Side-chain substitutions in a minibinder against a bacterial UspA domain-containing protein

The target, a bacterial UspA domain-containing protein: MAQKILIAMDDSENAQRAAEFVARSFSPDNRVTLFNVIPDTATLCNMNSPELTPLFKEQQASFCALESKKRELVNAALKRAKELLVKSGFSADHVKMKIEDKKHGVARDILVEAGKDYDLVVIGRRGLSGIKEFFLGSTSQKILNGARDVSVLIVN

The starting binder, 74 residues long: PSREELIRRILSHARFLTLGNEEFVKFLEEGILSKMSIAELEKYLNDFREAAKFAERHPKEVRKIREENRRRFA

Folding the sequences together gives this model.
């Protein structure tokens, strides 16, 4: 029976590692959704003030460029992950890309999507800090704690 | 966190993102943040924190953006 796999990331770089793991570990008959929740930082770009000056326009433009670049890098990362899965034998029609602006919180938004008839949620572990202990990033921890009717796979 | 702590953290990220542009930081504090509710300050802190995280992870892209805007607004 083909499974529905949600690959949910808390940053764009983890999508590649998760996609690689899925490609080598799961049948290409499965269906994959590459899902990213982009924290909304448009507030910085859209700051409204009664007194904008040319100096502050430059700073605002820098925030707008930063937001645009963030969205560009996320989209490129998901496209690359899709290409990897397709090269590994997945049908392009079986690999969906879904990028959503944050609504209720990154972890909560991922859990809402995961409740839409998925068998497995694949998430990345946040980076390890020091050699004394391992710890799970706050977003990944919230997903693990909140996932009740879906299996969770953590890719290191 | 108190109102004062939220503002302090927002301004810290703003200083990082603008490479110490104290004119902008003063404008942000006095012209924008001083008028915000706690809920609005929490949203701004989250947004500034996320922008700072991105900038830390992508220093070359940030430099390119700054150079382009310098030419554009010169």
């Amino acid at each position: 029976m083909a499974q529905k796999i949600l690959i949910a990331m808390d940053d764009s770089e983890n999508a590649q590692r998760a996609a690689e793991f899925v490609a080598r570990s799961f049948s290409p008959d499965n269906r994959v959704t590459l899902f990213n929740v982009i924290p909304d930082t448009a507030t910085l770009c859209n700051m409204n003030s009664p007194e904008l000056t040319p100096l502050f326009k430059e700073q605002q433009a820098s925030f707008c460029a930063l937001e645009s670049k963030k969205r560009e890098l996320v989209n490129a990362a998901l496209k690359r992950a899709k290409e990897l899965l397709v090269k590994s034998g997945f049908s392009a029609d079986h690999v969906k890309m879904k990028i959503e602006d944050k609504k209720h919180g990154v972890a909560r938004d991922i859990l809402v999507e995961a409740g839409k008839d998925y068998d497995l949620v694949v998430i990345g572990r946040r980076g390890l800090s020091g050699i004394k202990e391992f710890f799970l990033g706050s977003t990944s921890q919230k997903i693990l704690n909140g996932a009740r009717d879906v299996s969770v796979l953590i890719v290191n | 966190p108190s109102r004062e702590e939220l503002i302090r953290r927002i301004l810290s990220h703003a200083r990082f993102l603008t490479l110490g542009n104290e004119e902008f930081v003063k404008f942000l504090e006095e012209g924008i943040l001083s008028k915000m509710s706690i809920a609005e300050l929490e949203k701004y802190l989250n947004d500034f924190r996320e922008a700072a995280k991105f900038a830390e992870r992508h220093p070359k892209e940030v430099r390119k953006i700054r150079e382009e805007n310098r030419r554009r607004f010169a």

The site is mostly helical. The target offers hydrophobic side chains at Leu44, Met47, Leu55, Phe56, Phe63, Leu66 and Leu73, along with polar ones such as Asp11, Thr43, Ser62 and Lys69. The binder meets this surface with four helices. Structures and effects on binding all come from computation, so treat them as plausible estimates that no experiment has checked.

Each mutant is built on the best design so far, the incumbent, and compared with it. Substitutions are always in the binder and carry forward only when a mutant becomes the incumbent.

1. Leu17Val lowers predicted affinity. Binder Leu17, in helix 1, rests against target Phe63, and the mutant cannot be placed reliably on the target. Valine is shorter and less comfortable in a helix, so either reach or helix stability may suffer.

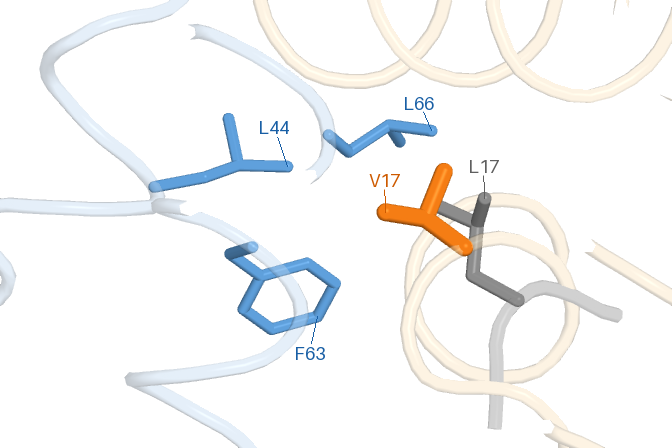
Leu17Val overlaid on the incumbent's pose, with the old side chain gray, the new one orange, and target Leu44, Phe63 and Leu66 blue. The close-ups each come from a single predicted structure, whose polar contacts are dashed; a bond that most other predictions lack is treated as absent in the text.

2. With Phe24Tyr, predicted affinity is lower. Binder Phe24, in helix 2, sits among target Met47, Phe56, Gln59 and Phe63. The mutant's binding mode is uncertain, but this largely hydrophobic pocket probably accommodates an added hydroxyl poorly.

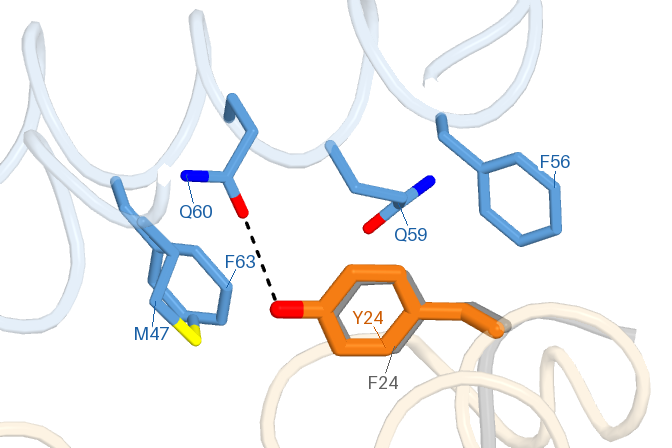
Phe24Tyr with target Met47, Phe56, Gln59 and Phe63.

3. Ile32Phe/Phe54Glu gives lower predicted affinity. Binder Ile32 touches target Met47, while Phe54 in helix 3 lies against target Leu66, Lys69, Lys70 and Leu73. No dependable complex emerges. Crowding at 32 or a charge beside the leucines could be responsible.

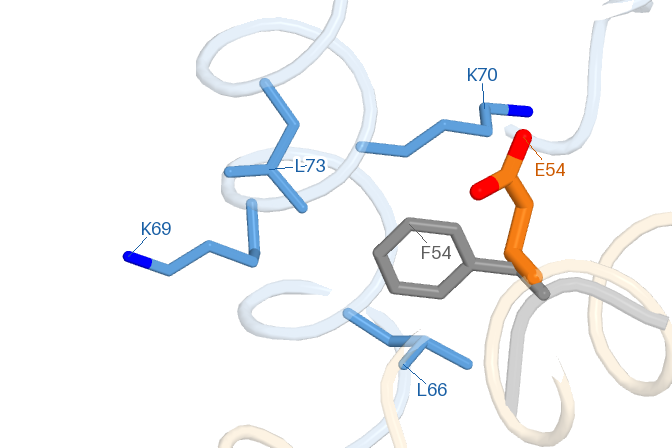
Phe54Glu overlaid on the incumbent's pose, with target Leu66, Lys69, Lys70 and Leu73.

4. Predicted affinity is far lower for Phe24Lys. The ring that fits among target Met47, Phe56 and Phe63 gives way to a flexible, charged chain, and the binder's placement becomes unclear. Burying a charge here presumably costs more than burying a hydroxyl.

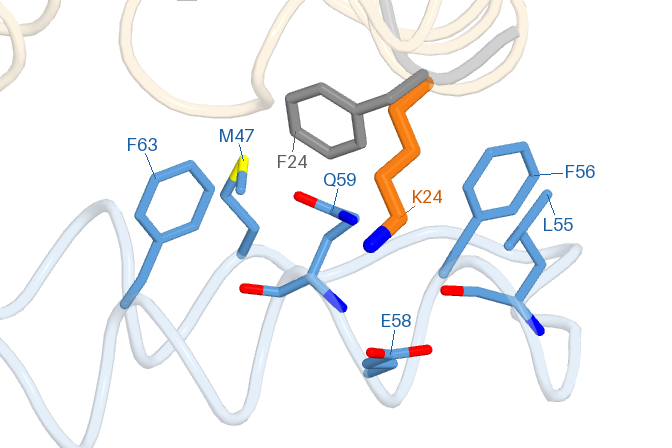
Phe24Lys overlaid on the incumbent's pose, with target Met47, Phe56, Gln59 and Phe63.

5. Phe27Tyr comes out lower in predicted affinity. Binder Phe27, in helix 2, contacts target Ser49 and Phe56. The hydroxyl may be awkward to fit in this design, though the modelled complex is too uncertain to show why.

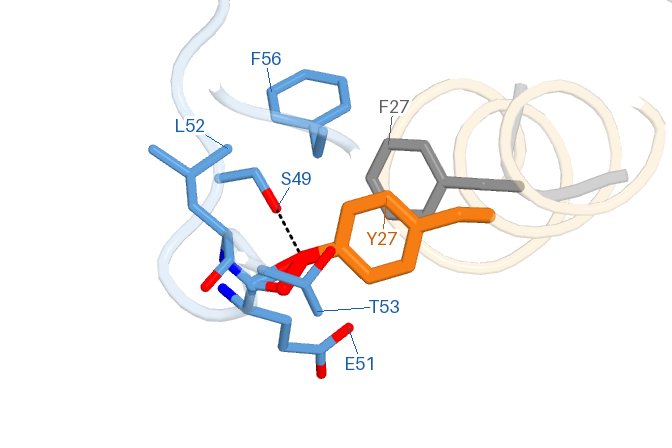
Phe27Tyr with target Ser49, Glu51 and Phe56.

6. For Phe73Lys, predicted affinity is lower. Near the end of helix 4, binder Phe73 lies across target Lys57, Glu58 and Ala61. Lysine could in principle pair with that glutamate, but no convincing arrangement appears, suggesting that the ring's flat surface is more useful.

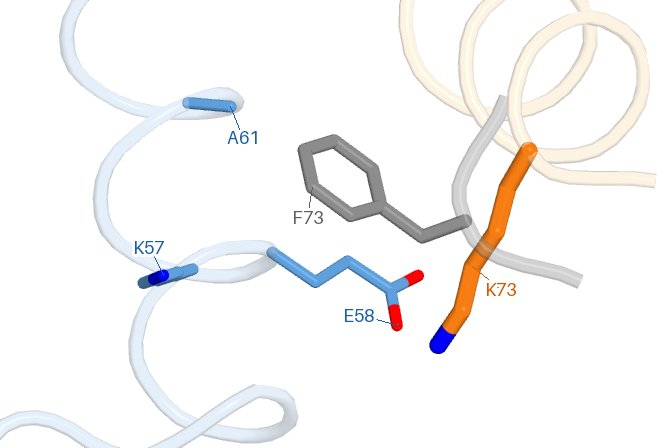
Phe73Lys overlaid on the incumbent's pose, with target Lys57, Glu58 and Ala61.

7. Glu50Val/Glu61Asp lowers predicted affinity. Binder Glu50 leans on target Pro39, and binder Glu61 forms a salt bridge with target Lys69. The mutant's contacts are unresolved. A shorter acid might strain the bridge, or valine might unsettle helix 3.

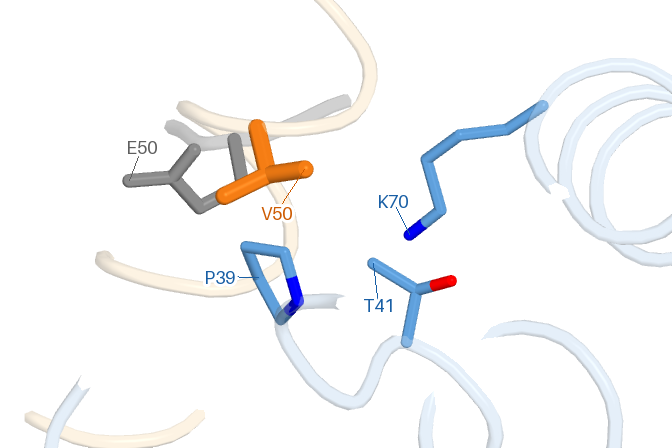
Glu50Val with target Pro39, Thr41 and Lys70.

8. Asp47Glu/Phe73Ser has lower predicted affinity. Binder Asp47, in helix 3, hydrogen-bonds to target Thr43 and touches its neighbours Thr41 and Leu44. The mutant gives no trustworthy structure. Losing the ring at 73 would fit mutant 6, but the longer acid may also contribute.

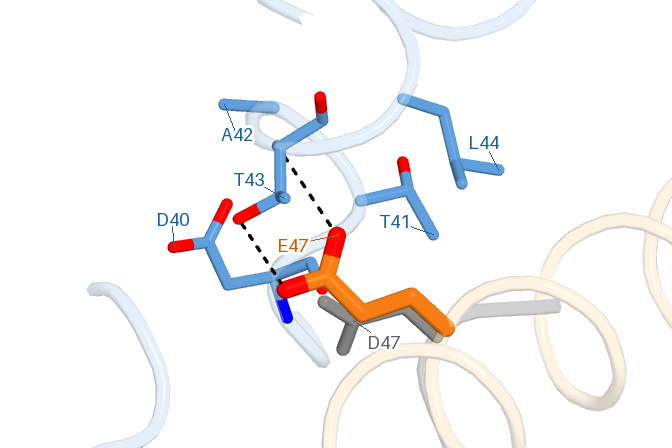
Asp47Glu with target Thr41, Thr43 and Leu44.

9. With Arg66Val, predicted affinity is far higher, and this mutant becomes the incumbent. The arginine, in helix 4, has no consistent target contact, and valine only grazes target Ser62. Elsewhere, binder Phe24 trades target Met47 and Phe56 for Leu55. The local contacts do not explain so large a gain; perhaps removing a long, charged chain lets the binder seat differently.

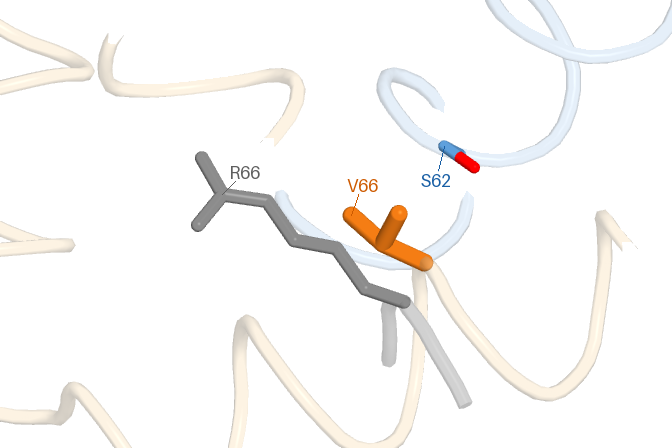
Arg66Val with target Ser62.

10. Phe73Tyr leaves predicted affinity about the same and is not kept. Tyrosine covers target Lys57, Glu58 and Ala61 just as phenylalanine does. Beside the lysine result, this suggests that the ring matters and that this polar edge has room for a hydroxyl.

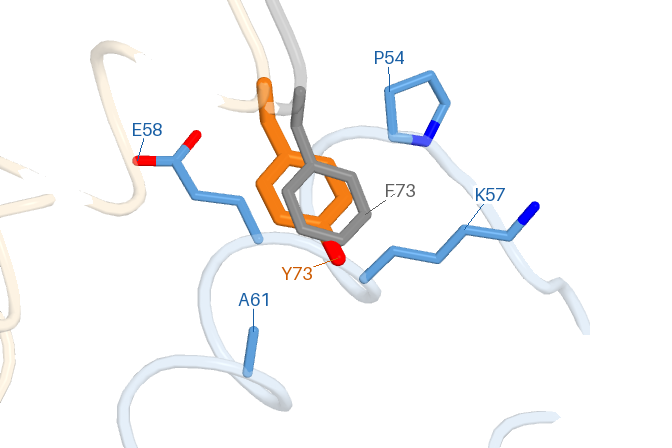
Phe73Tyr with target Lys57, Glu58 and Ala61.

11. Predicted affinity is far lower for Phe48Met/Val66Asn. In the incumbent, Phe48 of helix 3 nestles against target Leu44, Met47 and Phe63, and binder Val66 skims target Ser62. The mutant finds no well-defined seat. It gives up both a central ring and the favorable valine, so the loss cannot be assigned to either.

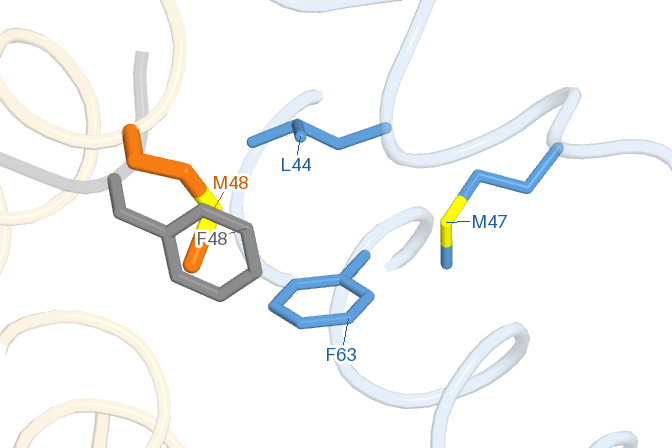
Phe48Met with target Leu44, Met47 and Phe63.

12. Asp47Ala/His58Tyr gives higher predicted affinity, and both substitutions join Val66 in the incumbent. Alanine forfeits the hydrogen bond to target Thr43 but fits against that residue and target Leu44. In the binder's loop, Tyr58 keeps the histidine's contact with target Leu73 and adds a hydrogen bond to target Asp11. Binder Ile32, Lys43 and Tyr44 also pick up target Phe56, Thr43 and Leu44, respectively. Closer packing, the new bond or both could account for the gain.

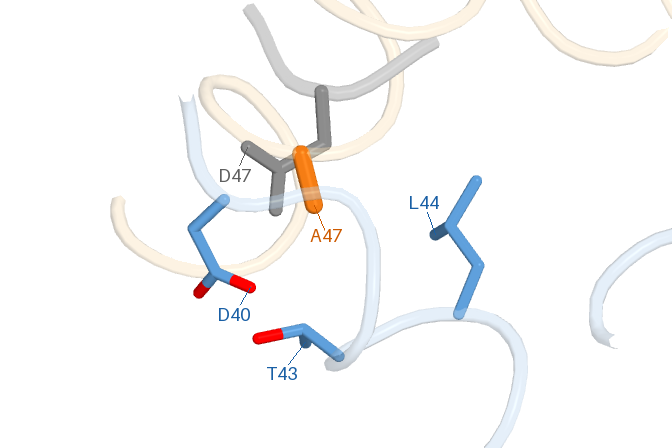
Asp47Ala with target Asp40, Thr43 and Leu44.

13. Thr18Glu/Phe27Tyr makes little difference to predicted affinity, so the incumbent stays. Binder position 18 loses its contact with target Gln59. The ring at 27 exchanges packing against target Leu55 and Phe56 for hydrogen bonds to target Ser49 and the Glu51 backbone. The contrast with mutant 5 suggests that tyrosine's effect depends on the surrounding sequence.

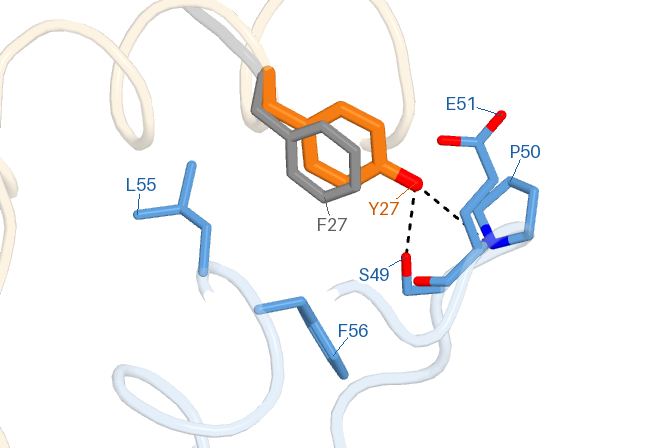
Phe27Tyr with target Ser49, Glu51, Leu55 and Phe56.

14. Glu23Asp/Tyr44Glu sends predicted affinity far lower. Binder position 23 still reaches target Leu55. However, where Tyr44 of helix 3 covers target Thr43, Leu44 and Met47, glutamate makes only glancing contact, and binder Lys43 and Ala47 let go of target Thr43. A charge on this hydrophobic patch is the likelier cause, though it is not tested alone.

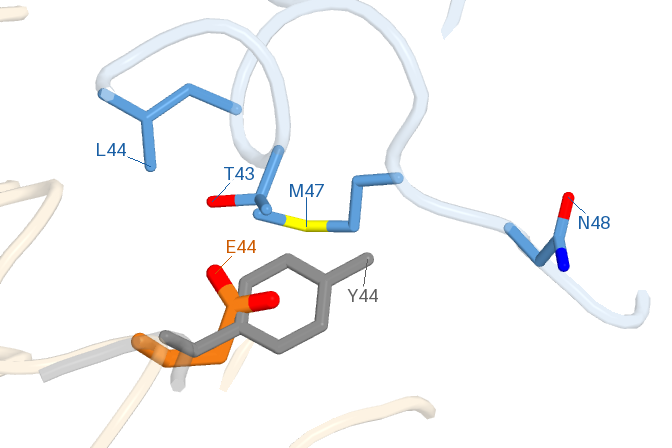
Tyr44Glu with target Thr43, Leu44 and Met47.

15. Predicted affinity is essentially unchanged by Tyr44Met, which is not retained. Methionine holds on to target Thr43 and Met47, though not Leu44. A sizeable hydrophobic side chain appears sufficient here, without ring or hydroxyl.

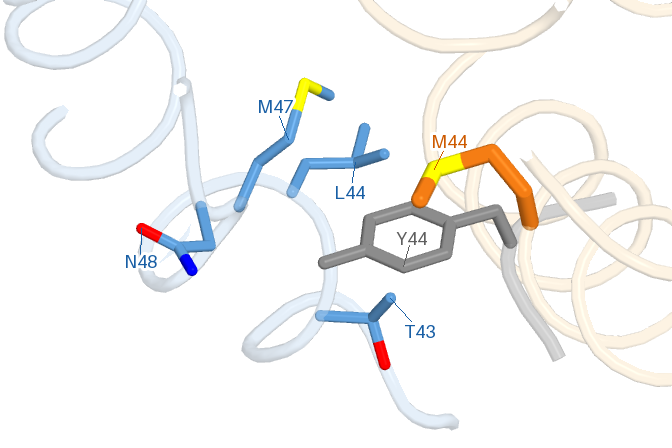
Tyr44Met with target Thr43, Leu44 and Met47.

16. Thr18Asn/Glu50Leu is about level with the incumbent in predicted affinity and does not replace it. Asparagine only brushes target Gln59. Leucine loses the glutamate's salt bridge to target Lys102, keeps target Pro39 and adds Asp40, while binder Ile65 gains target Lys69. Either the bridge is worth little or the new packing offsets it.

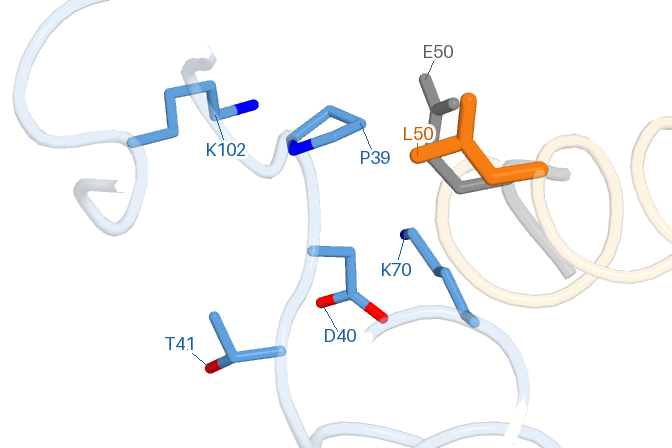
Glu50Leu with target Pro39, Asp40 and Lys102.

17. For Asn21Val/Phe48Leu, predicted affinity is far lower. Binder loop position 21 makes only light contact before and after. Leucine at 48 retains target Leu44 and Phe63 but misses Met47, and binder Leu28 and Ile65 lose target Met47 and Leu66, respectively. An underfilled hydrophobic centre would agree with mutant 11, although valine may also distort the loop.

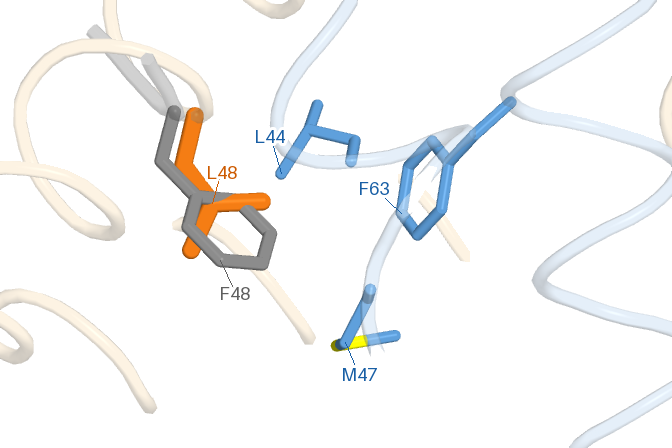
Phe48Leu with target Leu44, Met47 and Phe63.

18. Leu17Met scarcely moves predicted affinity and is set aside. In this incumbent, binder Leu17 just grazes target Leu44 and Leu66, whereas methionine reaches target Phe63. Binder Asn21 gains a hydrogen bond to target Gln59, but binder Phe24 loses target Leu55, so the changes may cancel.

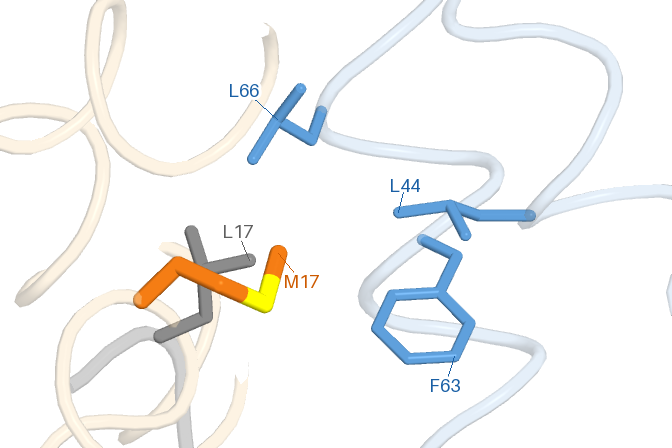
Leu17Met with target Leu44, Phe63 and Leu66.

19. Phe27Leu/Phe54Ser has far lower predicted affinity. Leucine keeps target Phe56 but loses Leu55. Serine touches only target Lys70, giving up Leu66, Lys69 and Leu73. Losing the broad ring at 54 is a plausible cause, as in mutant 3, but neither mutant isolates it.

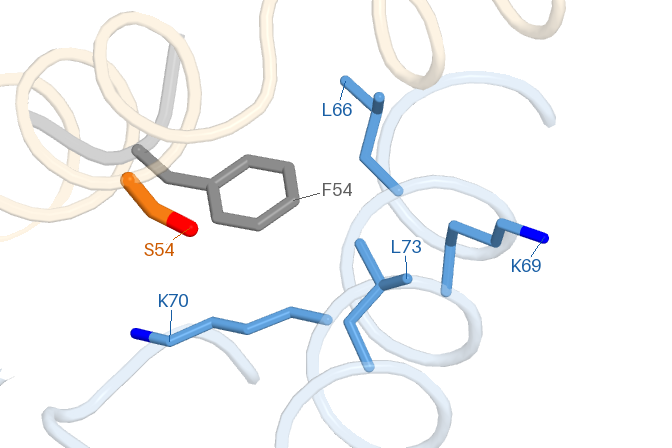
Phe54Ser with target Leu66, Lys69, Lys70 and Leu73.

The best design is mutant 12, which carries Asp47Ala/His58Tyr/Arg66Val relative to the start. Its predicted affinity is far higher than the starting binder's, and its interface is modelled with confidence.

Its sequence: PSREELIRRILSHARFLTLGNEEFVKFLEEGILSKMSIAELEKYLNAFREAAKFAERYPKEVRKIVEENRRRFA

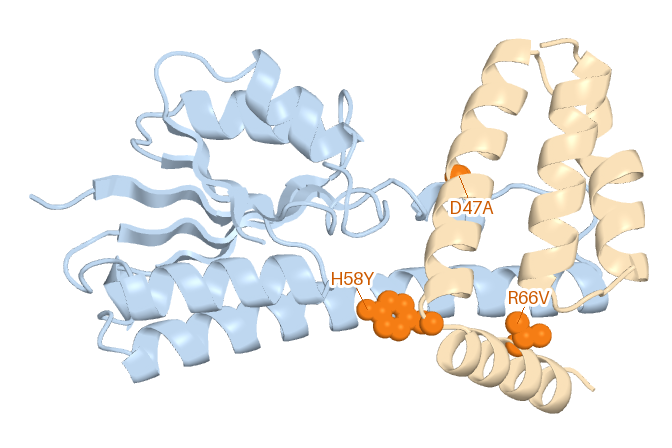
The final complex, with the target pale blue, the binder pale orange and the side chains that differ from the start as orange spheres.

Against this target, the predictions favor a broad, aromatic binding face. Binder Phe24 belongs beside target Leu55, Gln59 and Phe63, and even tyrosine there lowers predicted affinity in the starting design. Paired substitutions suggest keeping binder Phe48 against target Leu44, Met47 and Phe63, and binder Phe54 against target Leu66 and Leu73. Binder position 44 accepts tyrosine or methionine, 73 phenylalanine or tyrosine, and 17 leucine or methionine. Phenylalanine is the safer choice at 27, while 18 and 50 allow some variation.

Around that face, the predictions strongly prefer valine to arginine at binder position 66, despite its slight contact. They also favor a small alanine at 47 together with a tyrosine at 58 that can hydrogen-bond to target Asp11. The changes to avoid are shortening Leu17 to valine and replacing interface rings with charged or small side chains, even where an opposite charge on the target lies close by.